# Minibinder mutations against a gp53-like domain-containing protein from Mediterraneibacter

Target sequence: MKYGNGLLVQWGTATFPGEASGGKGFATINFPKIFANTSYTLIATAKYPGSTLTAFLISTDVSSVSKAYVYARTTSMSVVTGAECNWLAIGQWK

Starting binder: AIWRIRWLIIITTWNLTITFLIKLIKRIYKQIKILIKIRRRNRNNRIITYRILRQITRLRRQLKIIYWLLKILKRRFRRRRVA

Here is the predicted structure of the unmutated complex.
């Protein structure tokens, strides 16, 4: 969503496409709209909160005005292939 | 006609954004609860406990950002309805 004062809010879902054995995962977010700079804020969290035995630890990396990366770890070294996260990006479009 | 479609898209997008933010808050809260349980289970493992604590702190910061965004979106919607 673009706003007149320059605020841009984008959100969606990312899926970890590779084998997540060893408790690690990597995903790419391609933004529908381009931010004016890389100072945007990116939030990501697991779509499924996990179980009492396994939790997801999610971190993010801002890569460019159009793309970012999401990293996942689990507490048990086991990760289900196809795990998903929700993301929210907040920044400026001008 | 086209202006009415643009207004409907704006209102619908605003409602979808609010709905997503509420859903995200609920998921973050549930994630924190699970992390607290797993931290208790692993209290003897300093590395895992440290990583879990850092994640909980990050999630609480994310909640603050989401509540801030909700406040901004509510203000913009209210101003537009009045104007």

Every structure and outcome here is a computed prediction, not an experimental measurement.

1. The first variant changes binder arginine 58 to histidine. In helix 2, Arg58 hydrogen-bonds to the backbone of target Ile58. The modelled interface deteriorates, and the starting design remains the incumbent. His58 only grazes Ile58, probably because it is too short to make the bond.

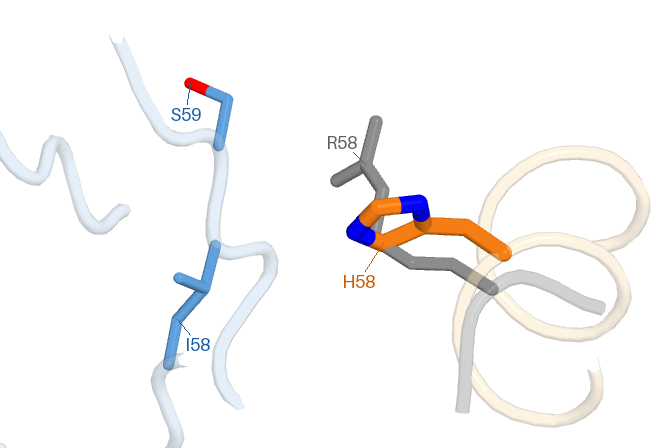
Arginine 58 to histidine beside target Ile58 and Ser59, with the old side chain gray, the new one orange and target residues blue. Throughout, dashed lines are the polar contacts of just the one model drawn; a bond that most other predictions lack is treated as absent in the text.

2. Leucine 21 to glutamine and isoleucine 34 to alanine in helix 1 accompany leucine 69 to methionine in helix 2. On the target, Leu21 touches Leu88, Ile34 touches Pro49, and Leu69 touches Val9, Leu88 and Ile90. The modelled interaction gets much weaker, and the binder cannot be placed reliably. Disturbed hydrophobic packing is a likely cause, though no single mutation can be blamed.

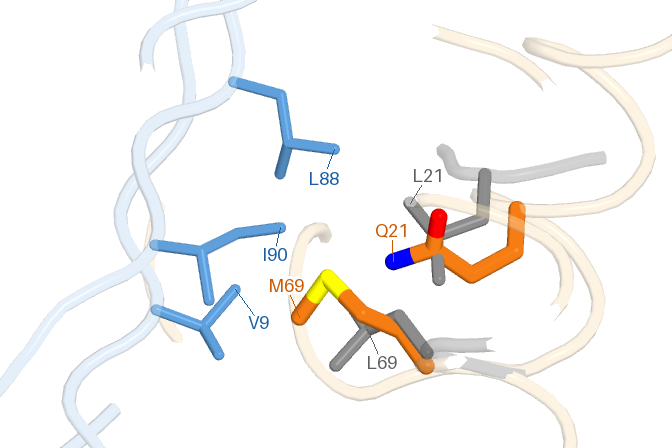
Leucine 69 to methionine and leucine 21 to glutamine, overlaid on the incumbent's pose near target Val9, Leu88 and Ile90.

3. Helix 1 receives arginine 27 to isoleucine and glutamine 31 to aspartate. Arg27 lies against target Lys47 and hydrogen-bonds to Asn86, while Gln31 touches target Pro49. The pair is predicted to stabilize the complex and enters the incumbent. Ile27 now rests on target Thr45 and Lys47, and Asp31 on Ala55. Removing a positive charge beside Lys47 and adding a negative one nearby may both help.

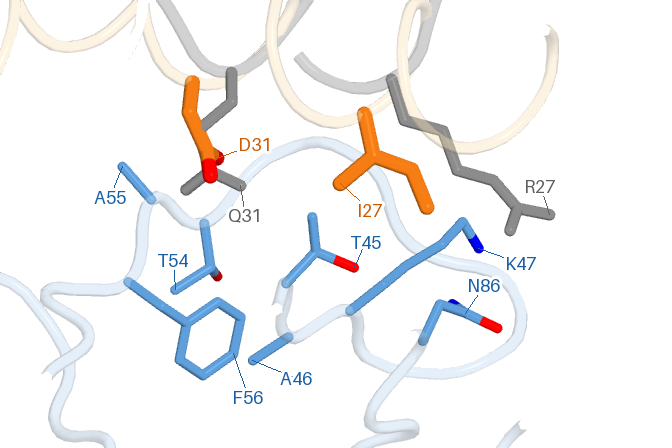
Arginine 27 to isoleucine and glutamine 31 to aspartate, with target Thr45, Lys47, Ala55 and Asn86.

4. This variant combines phenylalanine 20 to leucine, glutamine 62 to alanine and isoleucine 65 to valine. Phe20, in helix 1, contacts target Trp11, Gly12, Asn86 and Trp87; the other two, in helix 2, meet target Ile43. The modelled interface deteriorates sharply, leaving no dependable pose. All three replacements are smaller, which may leave gaps under both helices.

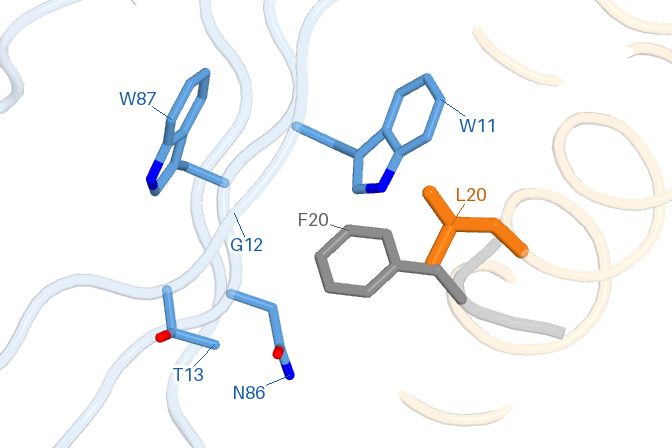
Phenylalanine 20 to leucine near target Trp11, Gly12, Asn86 and Trp87.

5. Isoleucine 38 to proline alters a residue late in helix 1 that touches target Thr75. The modelled interaction is essentially unchanged, so the incumbent stays. Pro38 has no lasting target contact, while binder Leu35 picks up target Leu57. This position seems peripheral enough to tolerate even a helix breaker.

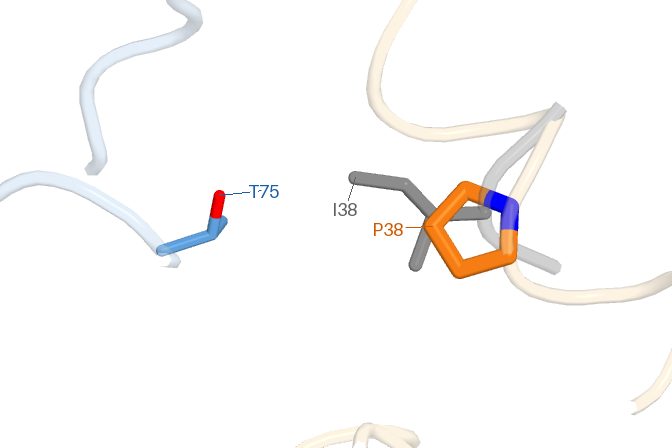
Isoleucine 38 to proline beside target Thr75.

6. Phenylalanine 20 to arginine comes with glutamine 62 to threonine and, late in helix 2, arginine 76 to isoleucine. The original residues contact the target's Trp11 and Trp87 patch, Ile43 and Tyr3, respectively. The set is predicted to destabilize the complex severely, and the binder's position becomes uncertain. A charge in place of the ring between the tryptophans is one plausible cause.

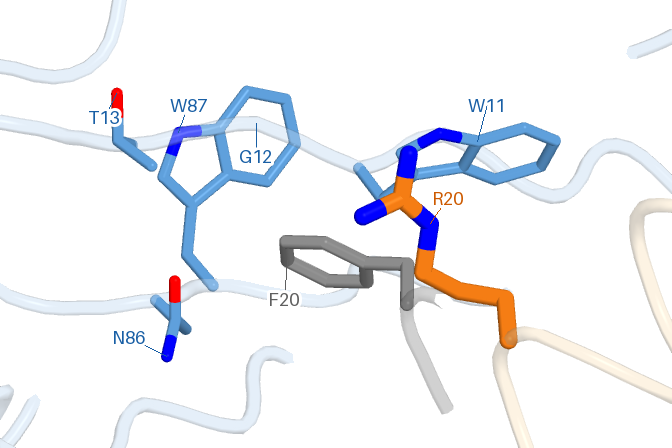
Phenylalanine 20 to arginine near target Trp11 and Trp87.

7. Leucine 16 to asparagine and phenylalanine 20 to methionine change two helix 1 residues that lie on target Trp11. The modelled interaction becomes far weaker, with no trustworthy pose. Trp11 may need a nonpolar neighbour at binder position 16, an aromatic one at 20, or both.

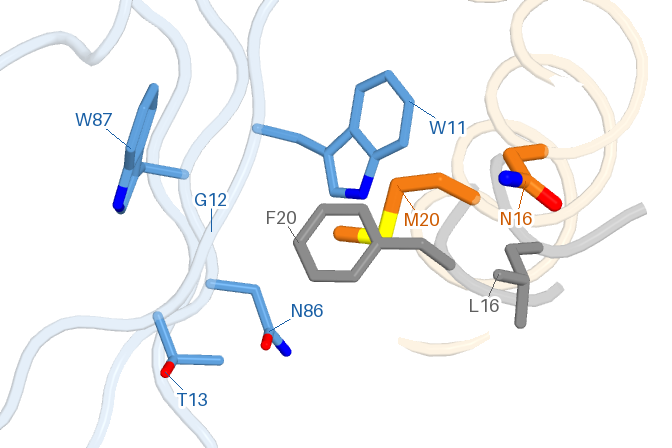
Phenylalanine 20 to methionine and leucine 16 to asparagine around target Trp11 and Trp87.

8. The mutations are phenylalanine 20 to tyrosine, lysine 30 to glutamine and arginine 76 to isoleucine. Phe20 occupies the tryptophan patch, Lys30 in helix 1 touches target Thr52 and hydrogen-bonds to the Thr54 backbone, and Arg76 touches target Tyr3. The modelled interface improves, and all three are carried forward. Tyr20 stays against target Trp11 and Trp87 and adds hydrogen bonds to the backbones of Gly12 and Trp87. Gln30 still meets Thr52, and Ile76 still meets Tyr3. Keeping the ring while adding a hydroxyl is an appealing explanation, but tyrosine is never tested alone.

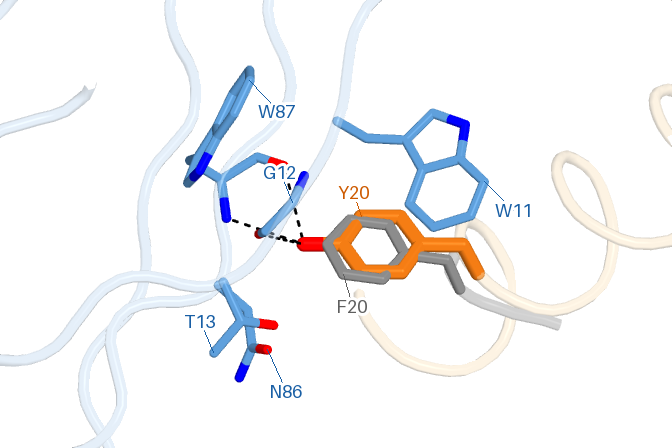
Phenylalanine 20 to tyrosine with target Trp11, Gly12 and Trp87.

9. Isoleucine 27 to threonine joins two helix 2 mutations, glutamine 55 to methionine and arginine 58 to glycine. Ile27 touches target Thr45, Gln55 touches target Leu57 and hydrogen-bonds to the Ile58 backbone, and Arg58 rests on Ile58. The modelled interface deteriorates badly, and no credible placement emerges. Neither methionine nor glycine offers a side-chain donor to that backbone, and glycine may also loosen the helix.

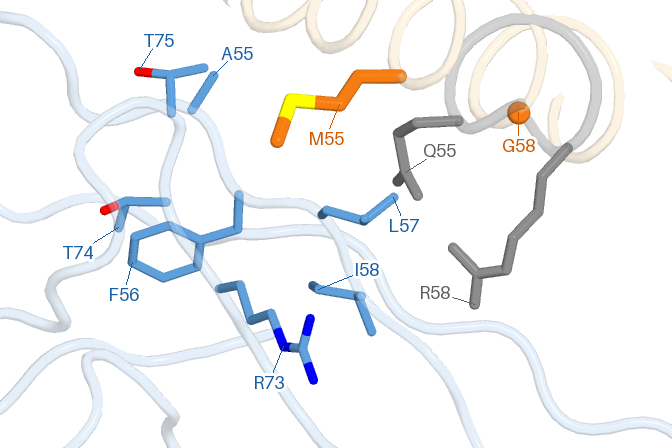
Glutamine 55 to methionine and arginine 58 to glycine near target Leu57 and Ile58.

10. Tryptophan 68 to tyrosine changes a helix 2 residue that just brushes target Ile90. The predicted stability of the complex holds level, and the incumbent keeps Trp68. Tyr68 makes no persistent contact, suggesting that this position contributes little.

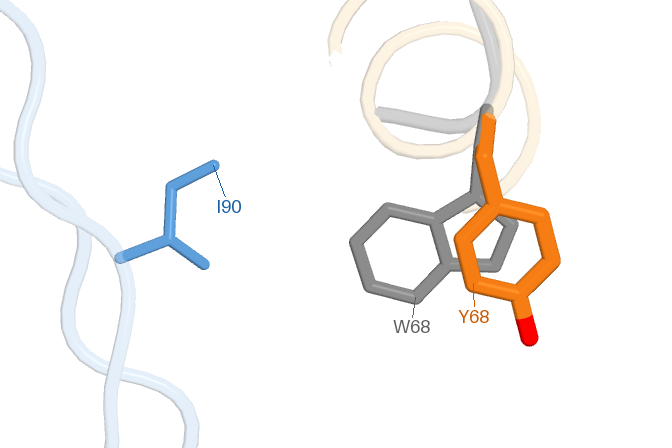
Tryptophan 68 to tyrosine beside target Ile90.

11. Isoleucine 34 to leucine is paired with isoleucine 66 to arginine. Ile34 now sits on the target loop at Leu53, Thr54 and Ala55, and Ile66, in helix 2, sits on target Ile43. The modelled interaction gets much weaker, and the pose is unreliable. A charge against nonpolar Ile43 looks the harsher change, although altered branching at 34 could also matter.

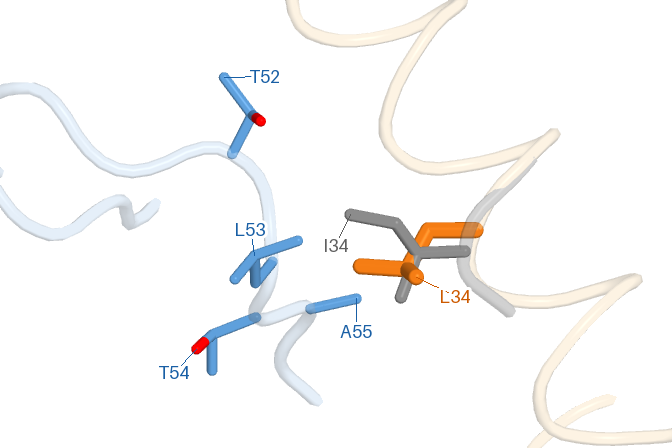
Isoleucine 34 to leucine, overlaid on the incumbent's pose by target Leu53, Thr54 and Ala55.

12. Helix 2 takes glutamine 62 to glutamate, isoleucine 65 to tyrosine and leucine 69 to lysine. Gln62 and Ile65 contact target Ile43, while Leu69 covers target Val9, Leu88 and Ile90. Together they are predicted to destabilize the complex greatly, and the binder has no well-defined placement. New charges and a bulky ring probably fit this nonpolar sheet poorly.

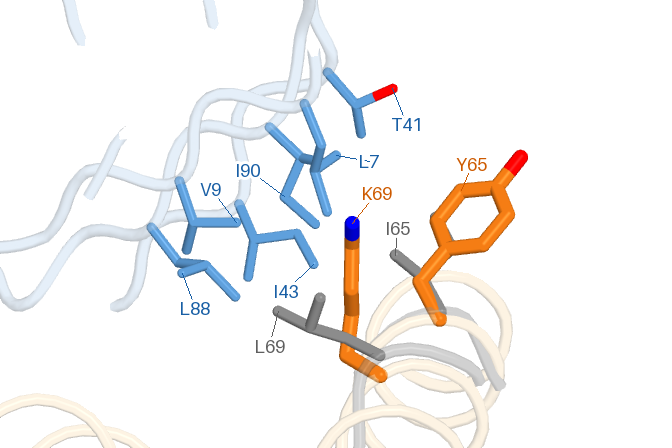
Leucine 69 to lysine and isoleucine 65 to tyrosine, overlaid on the incumbent's pose near target Val9, Ile43, Leu88 and Ile90.

13. Glutamine 62 to asparagine shortens a side chain that touches target Ile43. The modelled interaction gets stronger, making this variant the incumbent. Asn62 keeps the same partner, while binder Lys23 loses a hydrogen bond to target Asn86 and Arg58 stops packing against target Ile58. These contacts do not explain the gain.

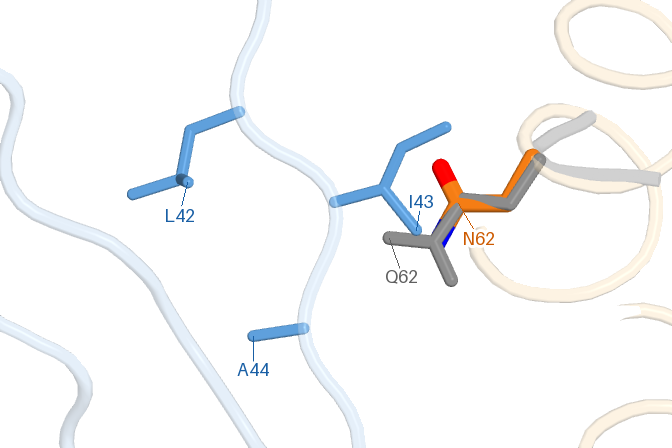
Glutamine 62 to asparagine beside target Leu42, Ile43 and Ala44.

14. Alanine 1 to asparagine, at the binder's tip, accompanies leucine 35 to phenylalanine and arginine 39 to tyrosine in helix 1. Only Leu35 has a regular target partner, Ala55. The modelled interface improves, and the incumbent gains all three. Phe35 spreads across target Ala55, Phe56 and Leu57, while Asn1 and Tyr39 make no stable contact. Binder Arg51 also gains a hydrogen bond to the target Thr75 backbone. Broader nonpolar coverage by the ring is the likeliest reason, though it is not isolated.

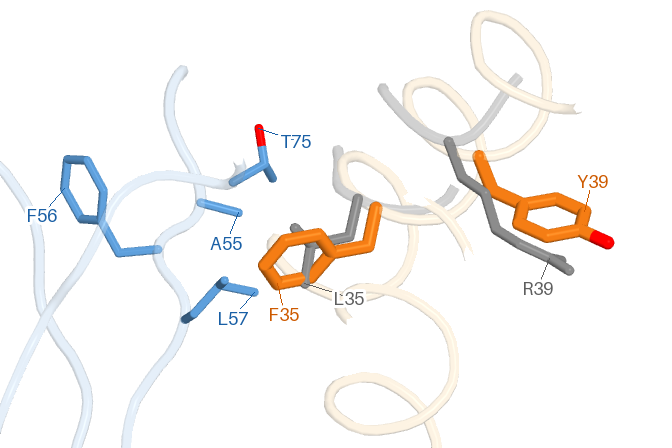
Leucine 35 to phenylalanine and arginine 39 to tyrosine, with target Ala55, Phe56, Leu57 and Thr75.

15. This variant carries leucine 16 to tryptophan, arginine 58 to isoleucine and leucine 69 to methionine. On the target, Leu16 touches Trp11, Arg58 hydrogen-bonds to the Ile58 backbone, and Leu69 covers Val9, Leu88 and Ile90. The modelled interaction weakens, and the incumbent stands. Trp16 hardly reaches Trp11, the new isoleucine makes no consistent contact, and Met69 keeps Val9 and Ile90 but loses Leu88. Each loss may contribute.

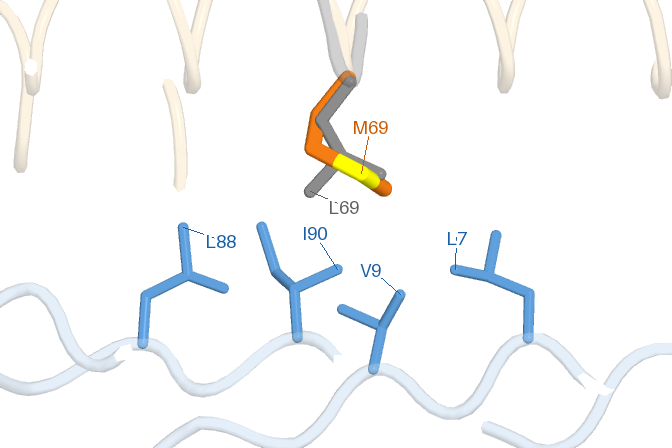
Leucine 69 to methionine with target Leu7, Val9, Leu88 and Ile90.

16. Glutamine 55 to lysine replaces a residue that lies on target Leu57 and hydrogen-bonds to the Ile58 backbone. The mutation is predicted to destabilize the complex markedly. Lys55 keeps Leu57 but loses the bond. Elsewhere, binder Asp31 loses a salt bridge to target Lys47, and Phe35 leaves target Phe56. The neutral amide probably helps hold the binder in register, which neither lysine nor the earlier methionine seems able to do.

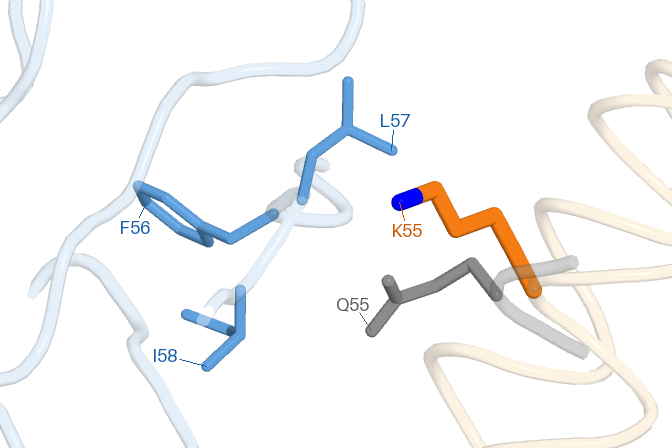
Glutamine 55 to lysine beside target Phe56, Leu57 and Ile58.

17. Leucine 24 to lysine in helix 1 comes with arginine 51 to valine and leucine 73 to tyrosine in helix 2. Leu24 touches target Asn86 and Leu88, and Leu73 touches target Tyr3. Arg51 lies along target Leu57 and Met77 and bonds to the Thr75 backbone. The modelled interface deteriorates steeply, with no convincing pose. A charge against Leu88 and the loss of arginine's reach are both plausible causes.

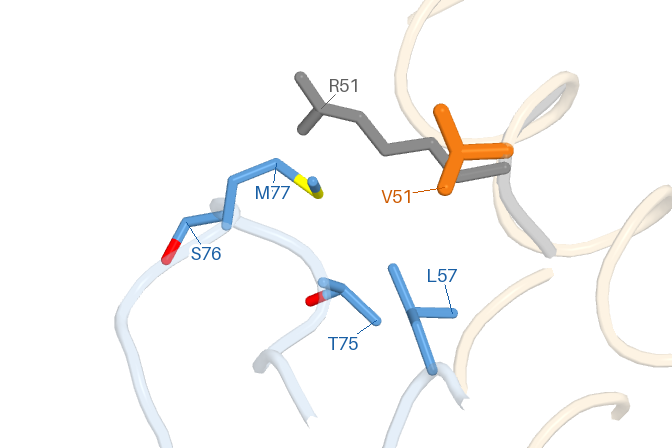
Arginine 51 to valine, overlaid on the incumbent's pose near target Leu57, Thr75 and Met77.

The best design is variant 14, which also carries the mutations of variants 3, 8 and 13. Its modelled interface is confidently placed and far better than the starting one.

Final binder: NIWRIRWLIIITTWNLTITYLIKLIKIIYQDIKIFIKIYRRNRNNRIITYRILRQITRLRRNLKIIYWLLKILKRIFRRRRVA

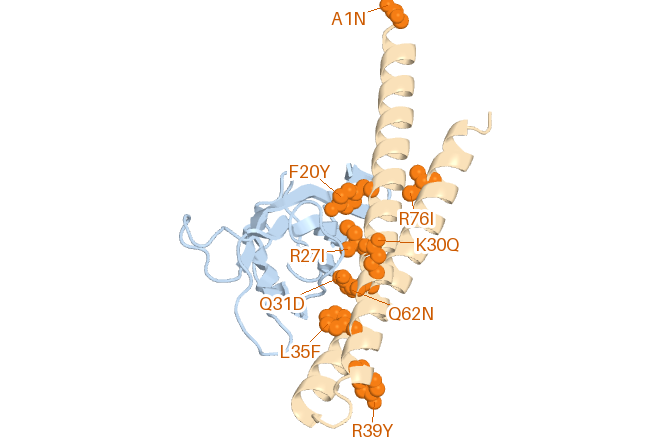
The final complex, with the target pale blue, the binder pale orange and side chains that differ from the start as orange spheres.

Against this target, the predictions favor two helices covering a largely nonpolar sheet, with hydrogen bonds to exposed backbone. In helix 1, they favor an aromatic residue at 20, with tyrosine meeting target Trp11 and Trp87 and bonding to the backbone. Leucines at 16, 21 and 24 cover target Trp11 and Leu88. Ile27 and Asp31 suit target Lys47, while Ile34 and Phe35 cover the stretch from target Leu53 to Leu57.

In helix 2, they favor Gln55 and Arg58 as donors to the target Ile58 backbone, and Arg51 reaching target Thr75. Asn62, Ile65 and Ile66 surround target Ile43, Leu69 covers target Val9, Leu88 and Ile90, and Leu73 and Ile76 meet target Tyr3. Binder positions 38 and 68 tolerate the substitutions tried.

The predictions disfavor lysine at 55 and histidine at 58, each tested alone. With less certainty, since these changes come only in combinations, they also disfavor losing the ring at 20 and placing charges at 24, 66 or 69.